# Side-chain swaps in a nanobody against a Tsi6 domain-containing protein

The target is a Tsi6 domain-containing protein from Cellvibrionaceae.

Target sequence: MNLLNVERAALQAIDKFTNQKIINTNDPSIQSILAQLNFIASCAKQGKNPRSSLPEGKSFTYGIISSREFASPDELELKKYLIEVDKELYPEAYKS

Starting nanobody, numbered sequentially along the chain: EVQLVESGGGLVQAGGSLRLSCVASGIDVSESAMAWYRQPPGNERDWVATIILDTTIYADSVKGRFTVSRDNAKNTLYLQMNSLEPEDTATYYCWDYWWEIWGQGTLVTVSS

This is the structural model for those sequences.
């Protein structure tokens, strides 16, 4: 895991989610995604692994939320930025 | 049992200040990602501010006037509201992103 790349990907996703008119950012599900991205960015900025900084028994849910709720072409474009974060956070899952 | 309890709401004149508290039980505020939302009368809940680790984020409508903070020793989240406007009238809720739980809310009324 490269924490500089994790932070960069998380900040880019935050920027795309906050500078768009496709989804309602007041939606609690969207705010949950943004909160998780900000958590990831903050951990990475501090030199901490975001995966091991979660409260016990908790896991990231941005993937589940986006798979369930994003369907339109514009929404799927936003999902690509979450996929880039996921690639940096779980590089072992994307190794080919 | 995980519980969030808001307090500190009341009636305040425009231009005034008010500090809300959210006391948490069953979770550690220092490890959590938490937010303030508000629900104006007859409207949907609007996001106000989020605190995650050392990061705070505010809705544009409150930026510069509201400050979120926490006291880890008291396991409490605060919302300091300054330069209040009638449009800030709402029931204010705290929310935890990891446990996905709301408090009961505290009413803030800003008179002109």
């Amino acid at each position: 895991m490269n924490l500089l790349n994790v932070e960069r990907a998380a900040l880019q996703a935050i920027d795309k989610f906050t500078n768009q008119k496709i989804i309602n950012t007041n939606d609690p599900s969207i705010q949950s995604i943004l909160a998780q991205l900000n958590f990831i960015a903050s951990c990475a900025k501090q030199g901490k692994n975001p995966r091991s900084s979660l409260p016990e028994g908790k896991s990231f849910t941005y993937g589940i939320i986006s798979s369930r709720e994003f369907a339109s072409p514009d929404e799927l474009e936003l999902k690509k930025y979450l996929i880039e974060v996921d690639k940096e956070l779980y590089p072992e899952a994307y190794k080919s | 049992e995980v519980q969030l309890v808001e307090s500190g709401g009341g009636l305040v004149q425009a231009g005034g200040s008010l500090r809300l508290s959210c006391v948490a039980s069953g979770i550690d505020v220092s490890e959590s990602a938490m937010a303030w939302y508000r629900q104006p009368p007859g409207n949907e809940r609007d996001w106000v501010a989020t605190i995650i680790l050392d990061t705070t984020i505010y809705a544009d409508s409150v930026k510069g006037r509201f400050t979120v903070s926490r006291d880890n020793a008291k396991n409490t989240l605060y919302l300091q509201m300054n330069s209040l406007e009638p449009e800030d009238t709402a029931t204010y809720y705290c929310w935890d992103y990891w446990w996905e739980i709301w408090g009961q809310g505290t009413l803030v009324t800003v008179s002109s």

All structures and binding outcomes described here are computed, and none has been measured.

## Trial 1: Y97D

The CDR3 swap Y97D is predicted to be damaging relative to the starting design, which remains the template. Tyrosine lies against target Q31, S32 and A35, whereas aspartate reaches only S32, forming a hydrogen bond. That bond apparently cannot replace the ring's broad contact with the helix.

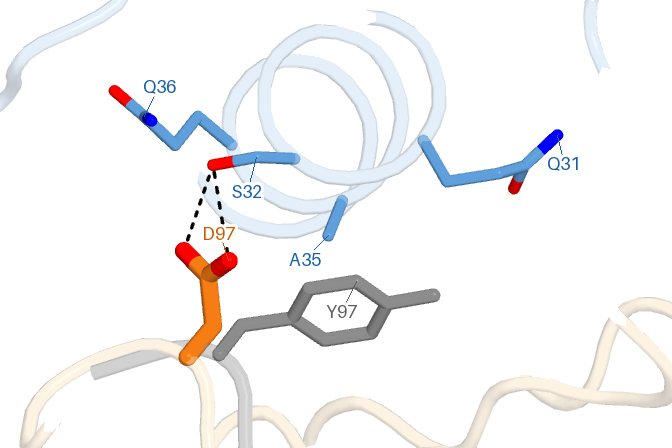
Y97D beside target Q31, S32 and A35, with the old side chain gray, the new one orange and target residues blue. Here and below, any dashes link polar atoms that lie close in one sampled model; only those that persist from model to model count as bonds in the text.

## Trial 2: A33F

With A33F in CDR1, the nanobody is predicted to bind more tightly. Alanine makes no lasting contact, but phenylalanine meets target S32, A35 and Q36, probably filling empty space along the helix. Elsewhere, binder Y37 and D46 gain hydrogen bonds to target N26 and binder E31 reaches target P55, while binder I52 and W98 lose some packing. This variant becomes the template.

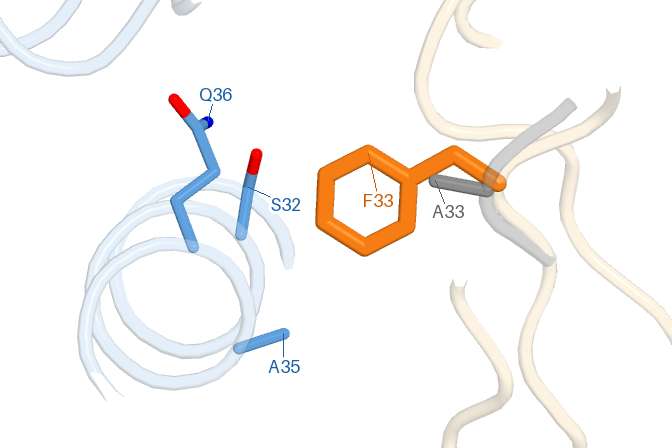
A33F with target S32, A35 and Q36, the old binder superimposed on the new pose.

## Trial 3: L53Y

L53Y in CDR2 is predicted to be tolerated, with little change in affinity. Both side chains rest on target F39 and P55, so the larger ring finds no new partner. Binder W47 adds a hydrogen bond to target Q31 and binder I52 touches target Q36, without evident benefit. The template keeps leucine.

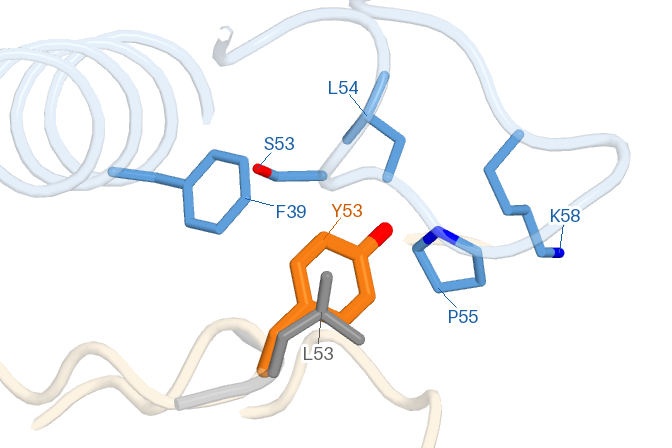
L53Y near target F39, L54 and P55.

## Trial 4: F33L and E100R

Predicted affinity is lower when F33L in CDR1 accompanies E100R in CDR3. Leucine retains target A35 but gives up S32 and Q36, and arginine loses glutamate's marginal contact with target R68. The hydrogen bond from binder Y37 to the target N26 backbone also disappears. Either swap could be responsible, and neither is kept.

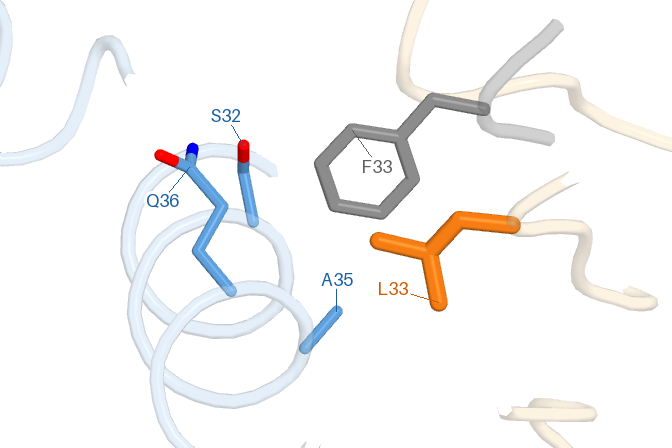
F33L against target S32, A35 and Q36.

## Trial 5: Y97F

Y97F in CDR3 is predicted to be severely damaging. The template's tyrosine covers target P28, Q31 and S32, but the variant cannot be placed reliably on the target. Only a hydroxyl is removed, and it has no modelled hydrogen bond to the target, so the contacts do not explain a loss this large. Tyrosine stays.

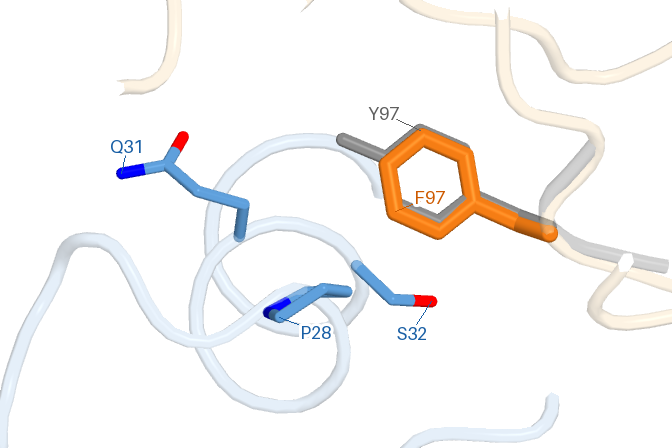
Y97F overlaid on the earlier pose, with target P28, Q31 and S32.

## Trial 6: Y97V and W98Q

A nanobody carrying the adjacent CDR3 swaps Y97V and W98Q is predicted to bind far more weakly. In the template, Y97 contacts target P28, Q31 and S32, and W98 leans on target K58. The variant has no dependable pose and is dropped. Loss of aromatic surface is a plausible cause, though the two effects cannot be separated.

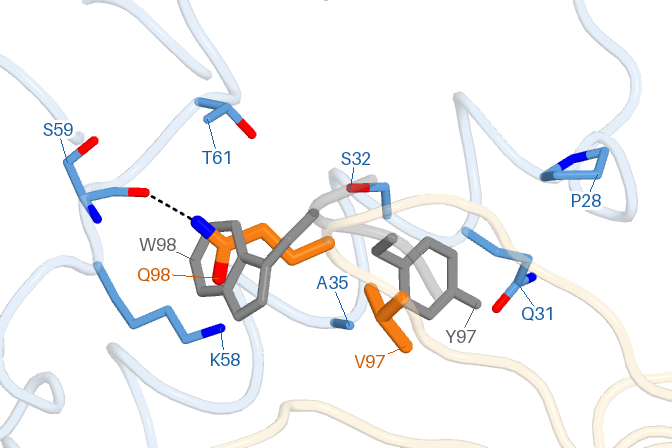
Y97V and W98Q with target P28, Q31, S32 and K58.

## Trial 7: I57T

Predicted affinity is much lower after I57T in CDR2. Isoleucine spans target A35 and N38, while the smaller, more polar threonine only grazes N38. Nonpolar contact with A35 seems to matter, and a new contact between binder W98 and target S59 does not compensate. The template is unchanged.

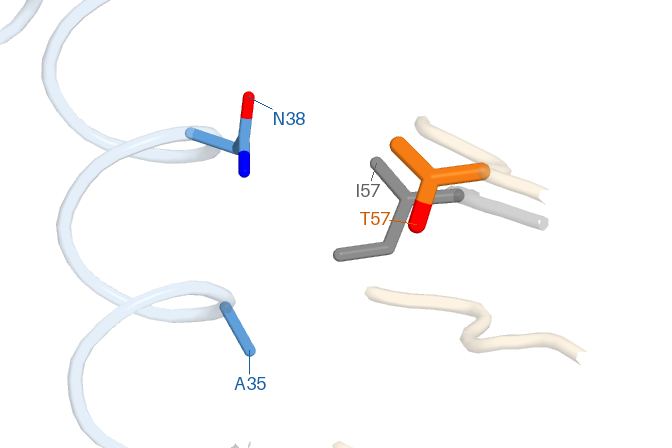
I57T beside target A35 and N38.

## Trial 8: E31Q

The CDR1 swap E31Q leaves predicted affinity about the same. Glutamine sits against target P55 as glutamate does, suggesting that this contact does not depend on a negative charge. The swap is not carried forward.

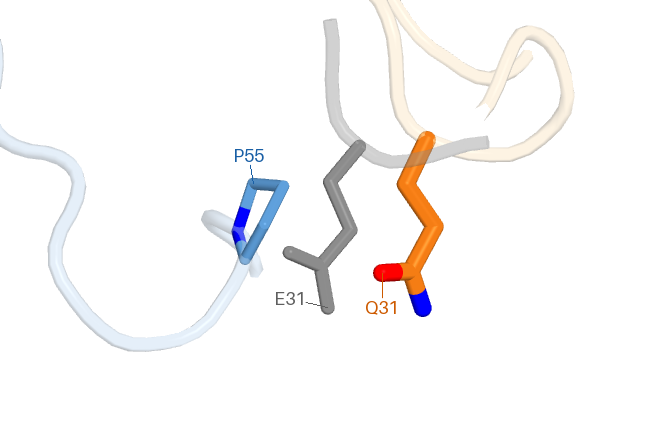
E31Q next to target P55.

## Trial 9: E100R

On its own, E100R in CDR3 is predicted to be damaging. A faint contact with target R68 gives way to an equally faint one with target S29. Reversing the charge probably turns attraction to R68 into repulsion, and the template keeps glutamate. This swap may also account for some or all of the loss in trial 4.

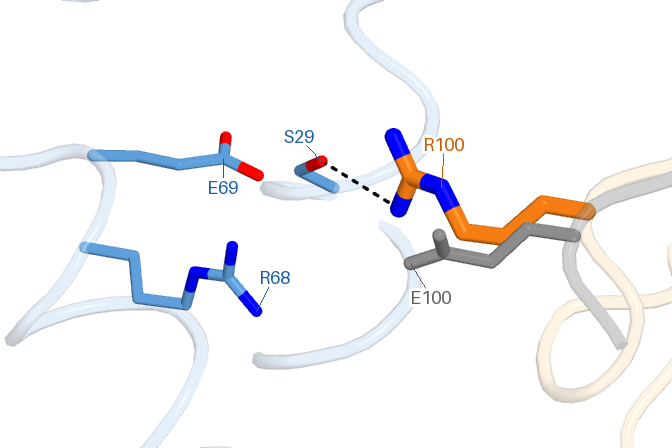
E100R with target S29, R68 and E69.

## Trial 10: I57T and Y97D

Combining I57T in CDR2 with Y97D in CDR3 lowers predicted affinity. Threonine keeps target N38 but loses A35, and aspartate trades the ring's packing on target P28, Q31 and S32 for a hydrogen bond to S32. Binder Y37 also loses its bond to target N26. The pair is discarded; why it costs less than I57T alone is unclear from the contacts.

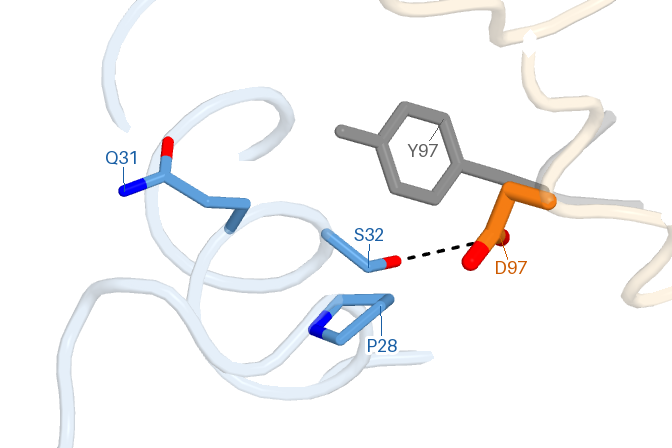
Y97D beside target P28, Q31 and S32.

## Trial 11: T55V

T55V in CDR2 is predicted to be advantageous. Threonine touches only target F39, whereas valine also engages N38. The two side chains have similar shapes, so a methyl in place of the hydroxyl likely suits the environment of the F39 ring better. V55 enters the template.

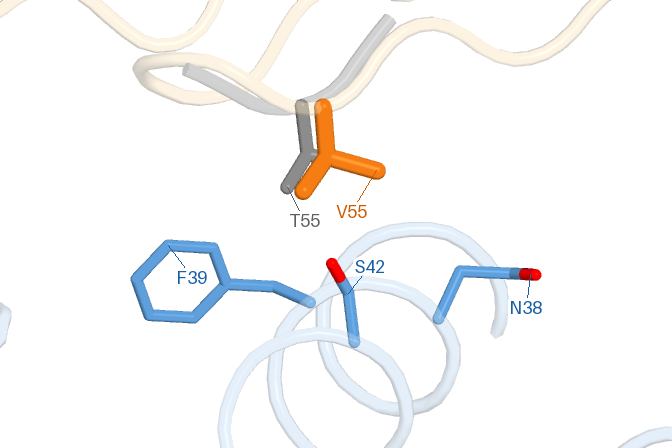
T55V near target N38, F39 and S42.

## Trial 12: I52N and Y97R

Together, I52N in CDR2 and Y97R in CDR3 are predicted to be highly damaging. The template's I52 contacts target A35 and F39, and its Y97 contacts target P28, Q31 and S32. No trustworthy pose emerges for the variant, which is set aside. Polar and charged replacements may fit these packing sites poorly, but neither can be singled out.

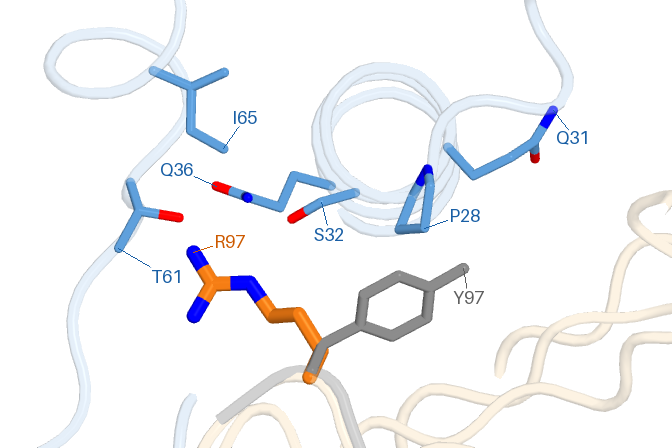
Y97R overlaid on the earlier pose, near target P28, Q31 and S32.

## Trial 13: F33L and L53G

With F33L in CDR1 and L53G in CDR2, the nanobody is predicted to bind much more weakly. Of phenylalanine's target partners, leucine keeps only A35. Glycine, lacking a side chain, abandons target F39, L54 and P55. The pose shifts and other contacts rearrange, plausibly because both loops lose supporting bulk at once. Neither swap is retained.

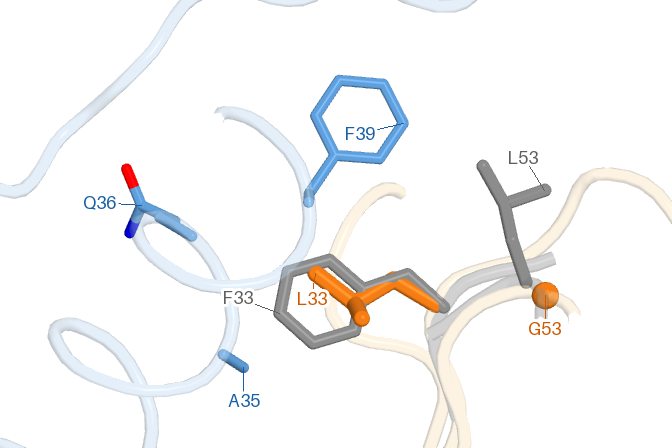
F33L and L53G with target A35, Q36 and F39, the old binder superimposed on the new pose.

## Trial 14: F33M and I52T

Predicted affinity is far lower for F33M in CDR1 paired with I52T in CDR2. Methionine keeps target A35 and Q36 and exchanges S32 for F39, while threonine leaves target A35 and F39 for N38. Binder D46 and W47 lose their hydrogen bonds to target N26, although new bonds form to target Q31 and S42. These apparently cannot make up for the disrupted contacts, and the template stands.

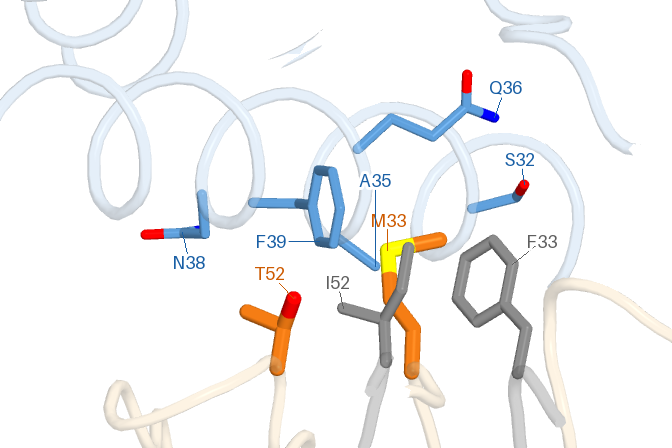
F33M and I52T among target S32, A35, Q36, N38 and F39.

## Trial 15: E31D

E31D in CDR1 is predicted to be tolerated, bringing neither gain nor loss. The shorter aspartate still reaches target P55. Taken with E31Q, this suggests that the position accepts modest changes of length or charge. Glutamate remains in the template.

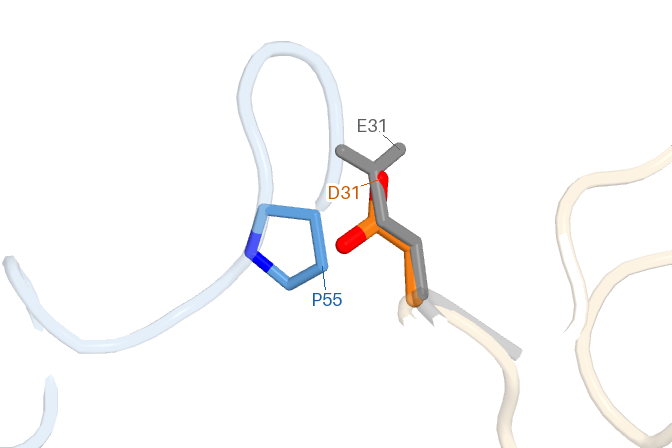
E31D next to target P55.

## Trial 16: I52L and I57L

The CDR2 swaps I52L and I57L give higher predicted affinity. L52 keeps target F39 and moves from A35 to Q36, while L57 preserves contact with target A35 and N38. Leucine branches farther from the backbone than isoleucine, which may improve the fit without sacrificing hydrophobicity. Both swaps join the template, though their separate contributions are unknown.

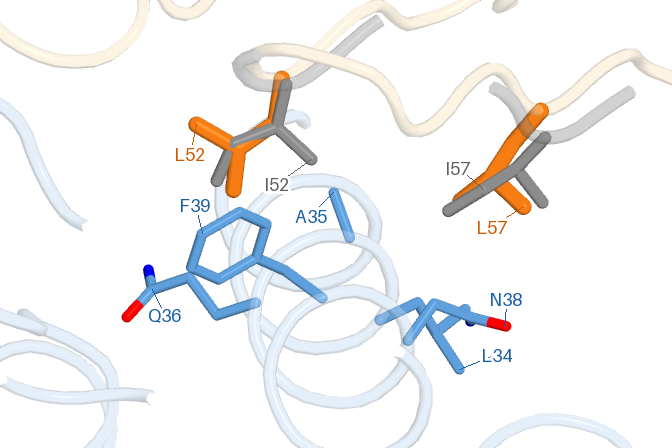
I52L and I57L against target A35, Q36, N38 and F39.

## Trial 17: L57V

After L57V in CDR2, the nanobody is predicted to bind more weakly. Valine holds target N38 but loses A35, which binder T50 now touches. Threonine at this position loses the same contact, so reach appears to matter even when the side chain is nonpolar. Leucine is retained.

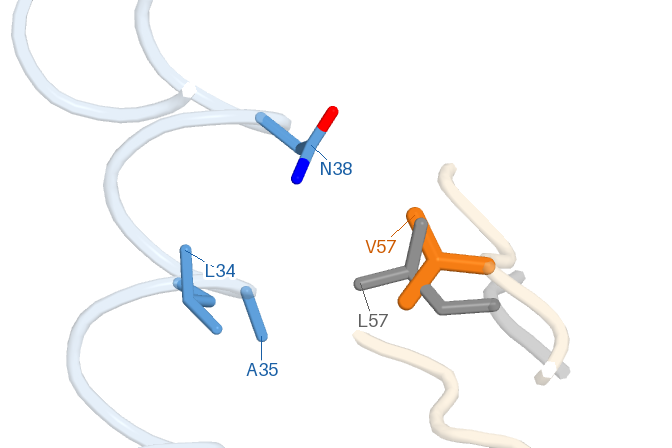
L57V beside target L34, A35 and N38.

## The design with A33F, I52L, T55V and I57L

The best design is the template from trial 16. It is predicted to bind far more tightly than the starting nanobody, and its interface is modelled with confidence.

Final sequence: EVQLVESGGGLVQAGGSLRLSCVASGIDVSESFMAWYRQPPGNERDWVATILLDVTLYADSVKGRFTVSRDNAKNTLYLQMNSLEPEDTATYYCWDYWWEIWGQGTLVTVSS

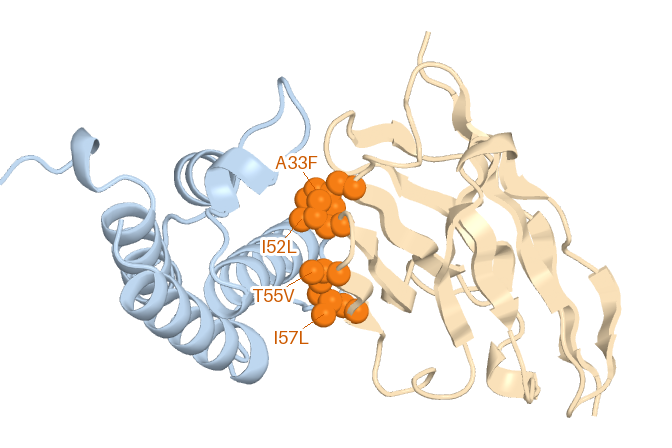
The whole final complex, with the target pale blue, the binder pale orange and side chains that differ from the start as orange spheres.

The predictions favor aromatic and aliphatic side chains covering the target's helical face from P28 to F39. Binder F33 lies across target S32, A35 and Q36, and binder Y97 covers target P28, Q31 and S32. Every variant lacking that tyrosine has lower predicted affinity, even the one with phenylalanine. In CDR2, the favored set is leucine at 52 and 57, valine at 55, and leucine or tyrosine at 53, together covering target A35, Q36, N38 and F39.

Around this core, binder framework residues Y37, D46 and W47 form hydrogen bonds with target N26, and binder W95 and W102 rest on target P28, although no trial varies them. Binder W98 meets target P55 and K58. An acidic residue is favored over arginine at binder position 100, where glutamate forms a salt bridge with target R68 in the final model. Binder position 31 is more permissive, accepting glutamate, glutamine or aspartate.

The predictions disfavor shortening binder residue 57, reversing the charge at 100, and paired swaps that strip aromatic or nonpolar bulk from 33, 52, 53 or 98. At 97, they favor keeping the tyrosine's broad packing over trading it for a hydrogen bond.